# Editing a minibinder against a Rho-binding antiterminator

The target is a Rho-binding antiterminator from Christiangramia, possibly one domain of it: MNVQQLFDTLFSLFRNGKKIHIFYVEKRLRFGKYHVLHLDDCELLPDESGRVEIGRGNDVDTILTQANQEYENVKLCQECCESDKPKLKA

The starting binder is an 87-residue helical miniprotein: SPEEEAIVNEIIEEIVEEVAEEVGLSEGEEEAVREFLMNDMYELLRLKVAGEPPSDEAMMRGMSTMLERFPERITIAILKNMIKELQ

Predicted structure:
């Protein structure tokens, strides 16, 4: 891989406007089965005592892979990490 | 913001550590890489953390400084690890 290819990739990352988020995993198990992964700006994020920082980035799938190295079963928060639903009123 | 600056500082230290391990930086080289990231790339990193695109001029200035200051092996390692940390 050469310097020009690396420059092009890095410039694309700077220009894409995607914010770097801190990701947290809830310490507690929901229904005794899974932990929930949140972004740092999520309205449903528990207090500092109820969460563990798992990583940083703008790619949820990469962070989820990291979380599953520490926790057996992790699911995405539907509010902050699954934003495929359109807003009902804009 | 203090939160964005904390994230930038952590990213910088991770890049320095990874570059030092990857290419075997001397103590002087490690300090030079850290100073470059803290002084010449800091605003670009802060803007990326905030999700704000920098100007083309600022990006070109940061890259030009890197090419002038470091040999190719170190430049490649810095670029690879910035890409890793910013995606």
């Amino acid at each position: 891989m050469n310097v020009q290819q690396l420059f092009d990739t890095l410039f694309s990352l700077f220009r894409n406007g995607k914010k770097i988020h801190i990701f947290y995993v809830e310490k507690r198990l929901r229904f005794g089965k899974y932990h929930v992964l949140h972004l740092d700006d999520c309205e449903l994020l528990p207090d500092e005592s109820g969460r563990v920082e798992i990583g940083r980035g703008n790619d949820v799938d990469t962070i989820l892979t990291q979380a599953n190295q520490e926790y057996e079963n992790v699911k995405l928060c539907q509010e902050c990490c699954e934003s495929d639903k359109p807003k009902l009123k804009a | 913001s203090p939160e964005e600056e904390a994230i930038v500082n952590e990213i910088i230290e991770e890049i320095v550590e990874e570059v030092a391990e990857e290419v075997g930086l001397s103590e002087g080289e490690e300090e030079a890489v850290r100073e470059f990231l803290m002084n010449d790339m800091y605003e670009l990193l802060r803007l990326k953390v905030a999700g704000e695109p920098p100007s083309d001029e600022a990006m070109m200035r940061g890259m030009s400084t890197m090419l002038e200051r470091f040999p190719e092996r170190i430049t490649i390692a810095i670029l690879k690890n910035m890409i890793k940390e910013l995606q």

The site centres on a target helix that exposes Leu6, Phe7, Leu10, Phe11, Leu13 and Phe14. Binder helices 2, 3 and 4 cover this hydrophobic face. Beside it lie a target loop carrying Lys19 and Ile20, and strands carrying Ile22 and Arg56, which binder helix 1 meets.

Every structure and binding outcome here comes from computation, not experiment. Each variant is compared with the baseline, the best design up to that point.

## M60V/K80V

The M60V/K80V variant looks like a wash for predicted binding. In binder helix 3, Val60 rests on target Phe11 as methionine did, and in helix 4, Val80 takes over the lysine's contact with target Leu6. A short hydrophobic side chain seems adequate for both contacts. The baseline stays.

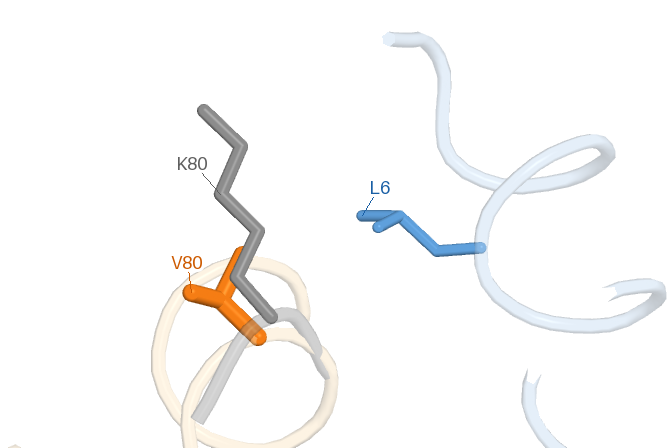
K80V beside target Leu6, with the old side chain gray, the new one orange and target residues blue. Each close-up shows one of several predicted models, with close polar atoms joined by dashes; some don't hold up in repeat predictions, and the text doesn't count them.

## A50F

The predicted effect of A50F is weaker binding. Binder Ala50, in helix 2, only grazes target Lys19, and the much larger phenylalanine does no more. Meanwhile, binder Glu14 and Glu85 lose their salt bridges to target Arg56. The ring may shift the binder while gaining nothing locally, and it is dropped.

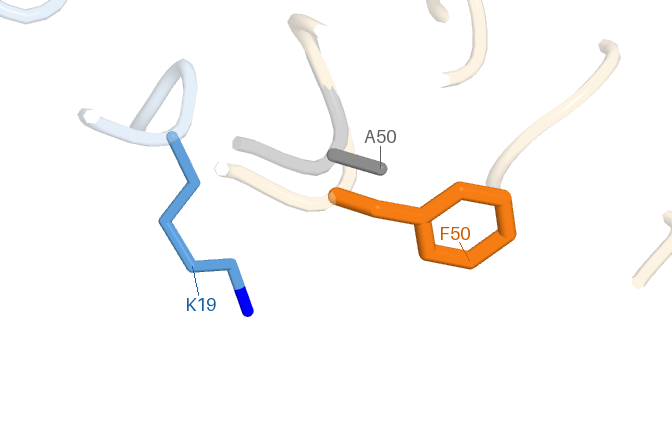
A50F beside target Lys19.

## L44Y

With L44Y, the binder is expected to bind less tightly. This helix 2 position lies against target Phe14 with either side chain. Elsewhere, binder Met59 leaves target Arg15, Met63 leaves target Phe11, and Leu86 loses its backbone hydrogen bond to target Asn58. The bulkier ring plausibly disturbs the surrounding helices, so leucine stays.

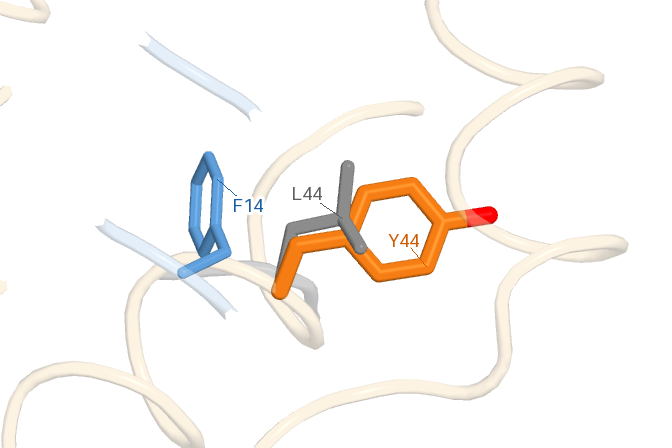
L44Y beside target Phe14.

## P53K

P53K is probably a neutral change for modelled binding. Pro53, in the binder loop between helices 2 and 3, sits against target Arg15. Lysine keeps that contact and also reaches target Gly17, but it brings a positive charge toward an arginine, which may offset any gain. The edit is not kept.

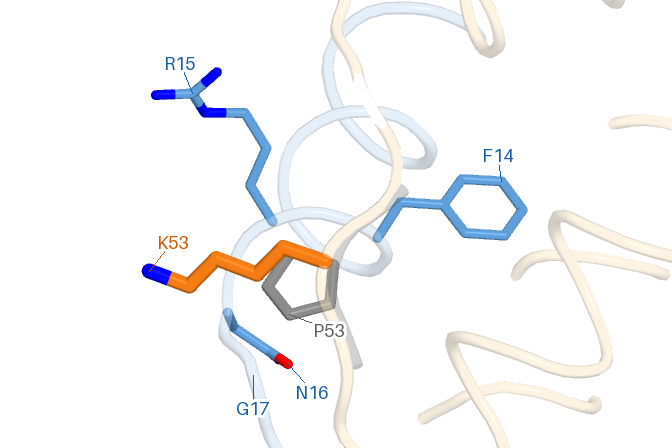
P53K with target Phe14, Arg15, Asn16 and Gly17.

## D56N

D56N looks like no real change in predicted binding. Binder Asp56, in helix 3, forms a salt bridge with target Arg15, whereas uncharged asparagine merely brushes target Phe11.

The nearby packing also rearranges. Binder Leu45 gains target Phe14, Met60 moves from target Phe11 to Phe7, and Met59 and Met63 lose target Arg15 and Phe11, respectively. The salt bridge appears dispensable, though the new packing could be compensating. The baseline stands.

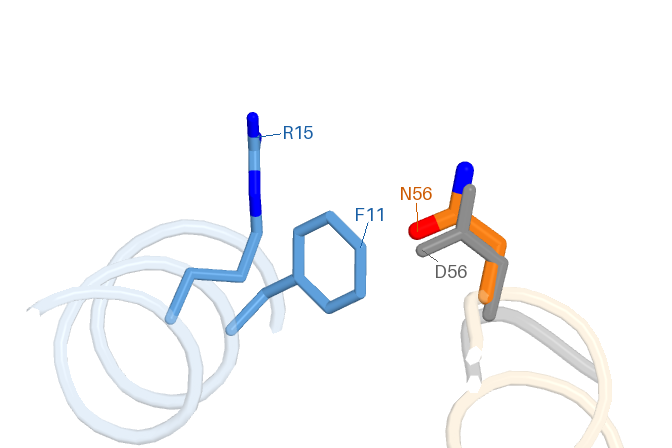
D56N with target Phe11 and Arg15.

## L44A/M82R

The computed effect of L44A/M82R is that binding gets far weaker. In the baseline, binder Leu44 covers target Phe14, and Met82, in helix 4, covers target Leu10. The variant cannot be placed reliably on the target, so there are no new contacts to read. Removing hydrophobic bulk and putting a charge against leucine are both plausible causes, and the pair is discarded.

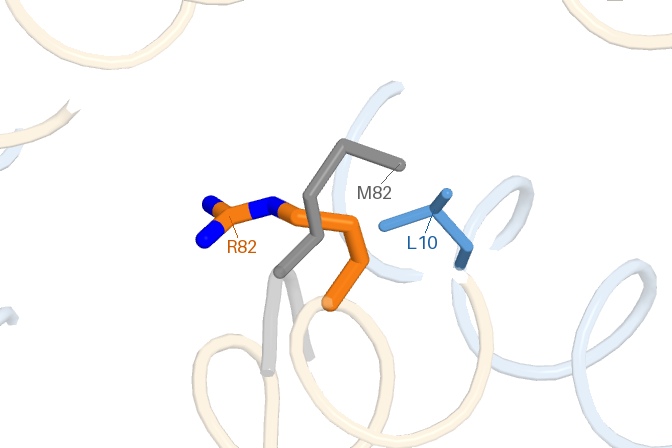
M82R near target Leu10, with the variant laid onto the baseline's pose.

## E14L/L86Y

With E14L/L86Y, binding is expected to weaken. In binder helix 1, Leu14 cannot replace the glutamate's salt bridge to target Arg56 and finds no stable partner. In helix 4, Tyr86 keeps target Phe14 and adds Ile20, but loses the backbone hydrogen bond to target Asn58.

Binder Lys48 gives up target Ile20 and Asn16, suggesting that the tyrosine crowds it, and Met41 leaves target Phe14. New packing by binder Leu45, Asp56 and Met59 apparently does not compensate. Either edit could be responsible, and neither is kept.

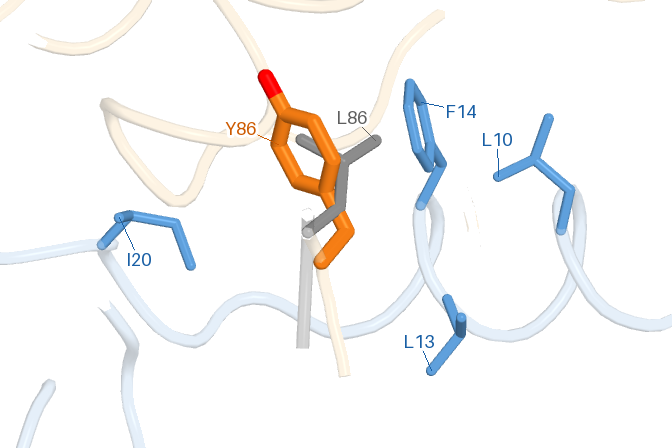
L86Y with target Leu10, Leu13, Phe14 and Ile20.

## I83Y/L86W

I83Y/L86W is probably a much worse binder, by prediction, and yields no dependable pose. Binder Ile83 normally nestles among target Leu6, Thr9, Leu10 and Leu13, with Leu86 a turn along helix 4 against target Phe14. Large rings at both positions may leave the helix unable to seat, although their effects cannot be separated. The baseline is unchanged.

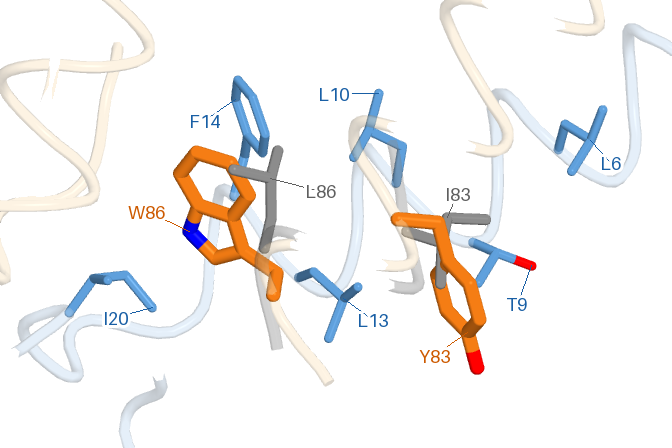
I83Y/L86W with target Leu6, Thr9, Leu10, Leu13, Phe14 and Ile20.

## I83M

I83M looks like an even trade for predicted binding. Methionine reaches the same target residues as isoleucine: Leu6, Thr9, Leu10 and Leu13. Elsewhere, binder Leu45 gains target Phe14 while Met63 loses target Phe11. A flexible, nonpolar chain of similar size seems to fit this hollow equally well, and isoleucine stays.

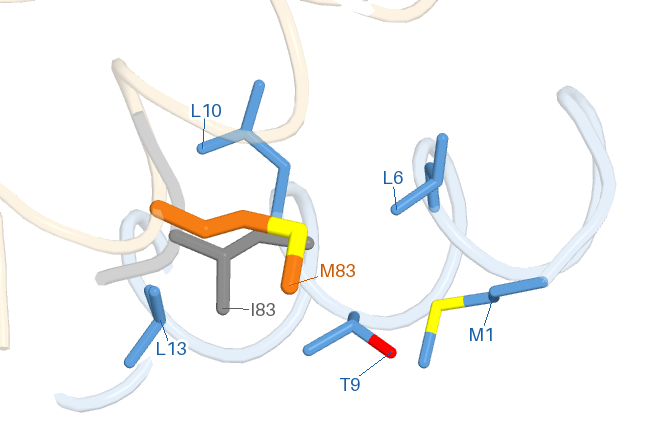
I83M with target Met1, Leu6, Thr9, Leu10 and Leu13.

## E3R

The predicted effect of E3R is stronger binding. Glu3, near the start of binder helix 1, has no lasting contact with the target. Arginine forms a salt bridge with target Asp40 and a hydrogen bond to the backbone of target Ile20.

Its long chain and positive, hydrogen-donating tip suit both partners. Those gains apparently outweigh the like charge of nearby target Lys19. E3R becomes the baseline.

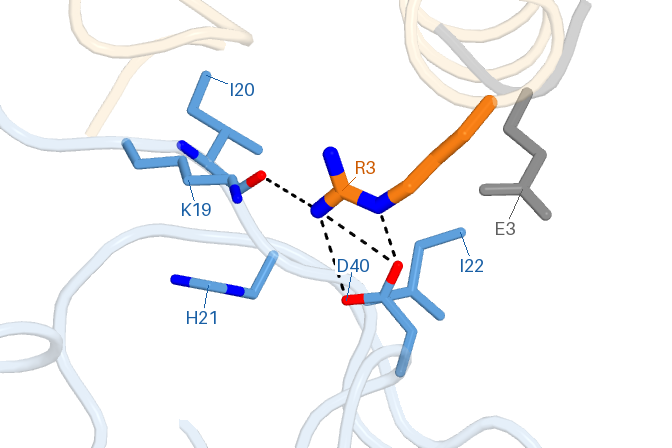
E3R with target Lys19, Ile20, His21, Ile22 and Asp40.

## M82D/I83W

With M82D/I83W, the binder is expected to bind far less tightly, and no trustworthy complex emerges. Both original helix 4 residues touch target Leu10, with Ile83 also meeting Leu6, Thr9 and Leu13. Burying an aspartate is generally costly, and tryptophan may overfill the space. This echoes the earlier pairs with a charge at 82 or a ring at 83, but again isolates neither. Both edits are dropped.

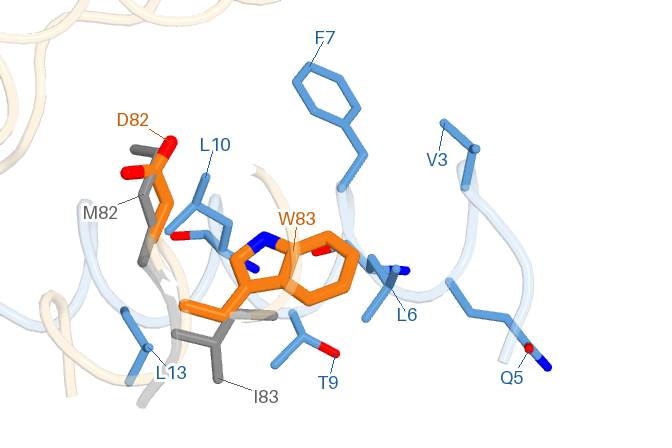
M82D/I83W near target Leu6, Thr9, Leu10 and Leu13, with the variant laid onto the baseline's pose.

## M63K

M63K probably leaves modelled binding about where it was. In the current baseline, Met63 of binder helix 3 rests on target Phe7. Lysine lays its hydrocarbon stem against target Phe7 and Phe11 and hydrogen-bonds to target Gln4. Binder Met66 and Thr75 also reach target Phe7. The richer contacts bring no clear advantage, so the baseline holds.

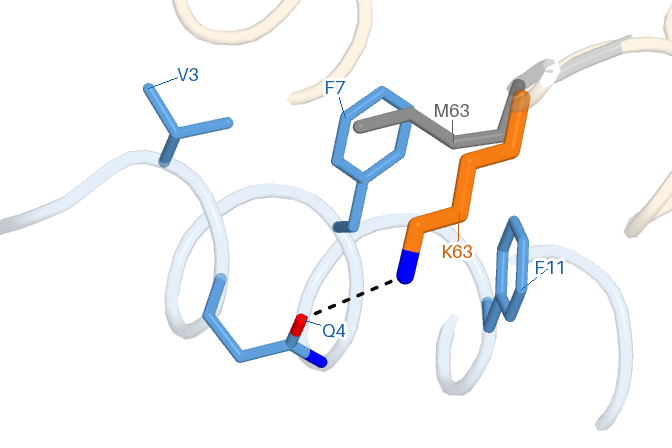
M63K with target Val3, Gln4, Phe7 and Phe11.

## E4D/M63K

The E4D/M63K variant looks like an improvement in predicted binding. Lys63 again bonds to target Gln4 and lies against Phe7 and Phe11, with binder Met66 and Thr75 joining it on Phe7. Binder position 4, in helix 1, has no consistent target contact as either glutamate or aspartate.

Since M63K alone was neutral, the difference points to E4D or to the combination, but the contacts do not explain it. Both edits join E3R in the baseline.

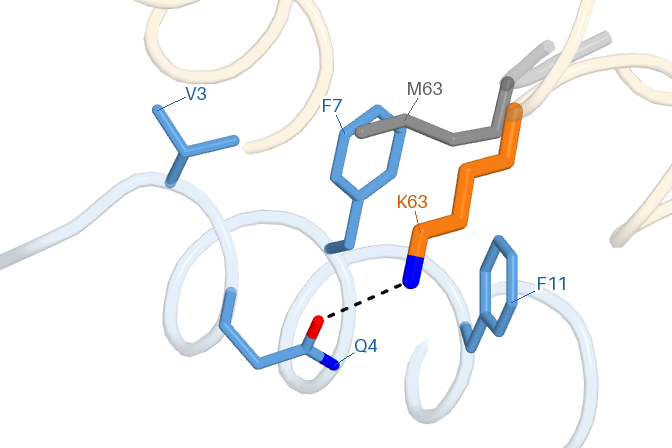
M63K, made here alongside E4D, with target Val3, Gln4, Phe7 and Phe11.

## L45Y

The computed effect of L45Y is much weaker binding. Binder Leu45, in helix 2, only skims target Phe14. Tyrosine packs against it, and binder Met82 and Leu86 gain target Phe14 and Leu13, respectively.

However, binder Arg3 loses its hydrogen bond to target Ile20, Met41 leaves target Phe14, and Lys48 leaves target Leu13. As at position 44, a tyrosine seems to reach Phe14 at its neighbours' expense. It is not kept.

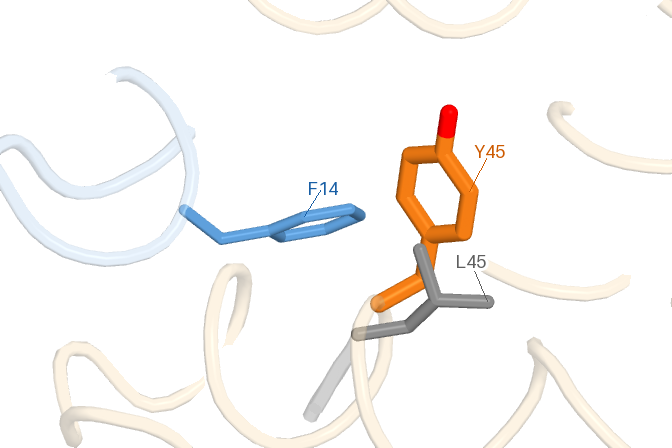
L45Y beside target Phe14.

## V49I/L79V

With V49I/L79V, the binder is expected to hold less tightly. In helix 2, Ile49 preserves both the packing and the backbone hydrogen bond with target Ile20. In helix 4, Val79 keeps target Leu6 and Phe7 and adds Leu10.

The losses are around target Arg56, where binder Ile11 stops packing and Glu85 loses its salt bridge, although Glu10 gains packing. A small shift of the helices could explain this, but neither edit can be singled out. The baseline stays.

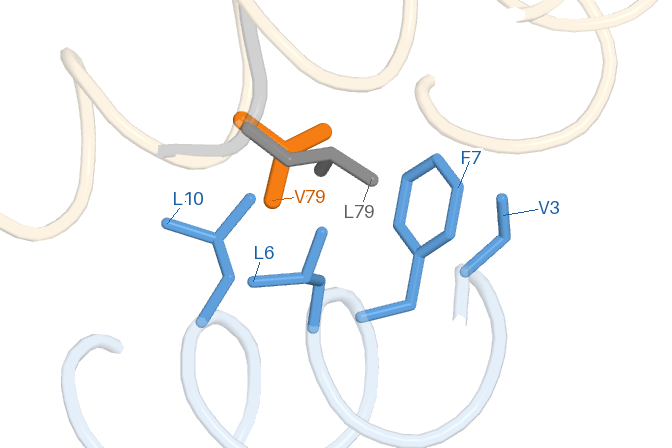
L79V with target Val3, Leu6, Phe7 and Leu10.

## L44P/D56E

L44P/D56E is probably neutral for predicted binding. Binder Pro44 still touches target Phe14, and Glu56 maintains the salt bridge to target Arg15. Binder Leu45 and Met82 gain target Phe14, while Ile11 loses target Arg56. Proline usually strains a helix, so this tolerance deserves caution, but its compact ring may avoid the crowding suspected for tyrosine. Neither edit is carried forward.

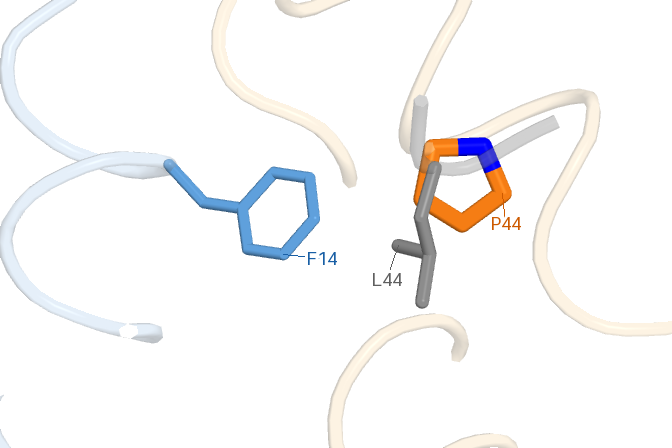
L44P beside target Phe14.

## L67E

L67E looks like a wash in computed binding. Glutamate, like leucine, lies against target Phe7 from binder helix 3. The position may be exposed enough for the stem to pack while the charge stays in water. Leucine is retained.

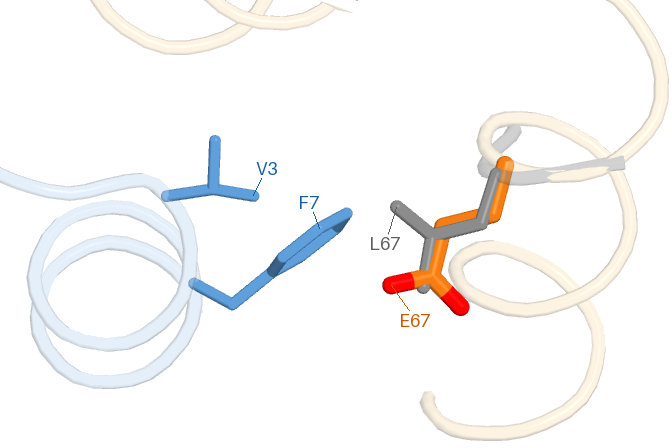
L67E with target Val3 and Phe7.

## What this target wants from a binder

The best design is E3R/E4D/M63K, with a confidently modelled interface and far better predicted binding than the start: SPRDEAIVNEIIEEIVEEVAEEVGLSEGEEEAVREFLMNDMYELLRLKVAGEPPSDEAMMRGKSTMLERFPERITIAILKNMIKELQ

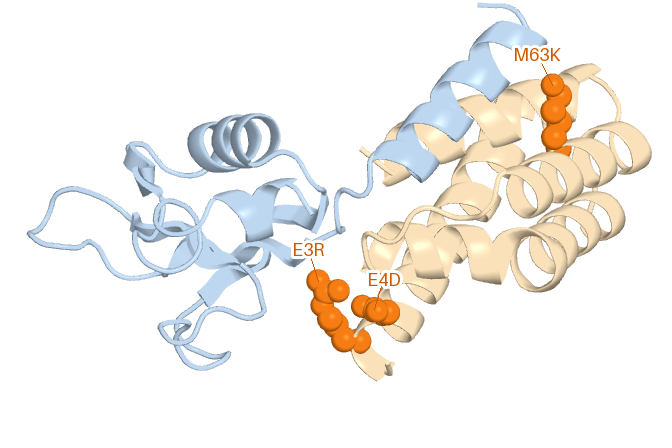
The final complex, with the target pale blue, the binder pale orange and the side chains that differ from the start as orange spheres.

The predictions favor moderately sized nonpolar side chains over the target's hydrophobic helix. Binder Met41, Leu44, Met59 and Leu86 surround target Phe14, while Leu79, Met82 and Ile83 cover the stretch from target Leu6 to Leu13. Methionine serves as well as isoleucine at 83.

Around that core, they favor polar partners matched to the target. Arginine at binder position 3, the only edit to improve predicted binding alone, reaches target Asp40 and the Ile20 backbone. Binder Lys48 and Val49 hydrogen-bond to the target loop, and Glu10, Glu14 and Glu85 pair with target Arg56. Each modelled loss of a salt bridge to Arg56 accompanied a worse result. Asp4 and Lys63 are favored as a pair, while binder positions 53, 56, 60, 67 and 80 tolerate the substitutions tried.

The predictions argue against added aromatic bulk at binder positions 44, 45 and 50. They also discourage rings at 83 and 86 and charges at 82, though those were only tried in paired edits. A new local contact is worth judging by what the rest of the interface gives up for it.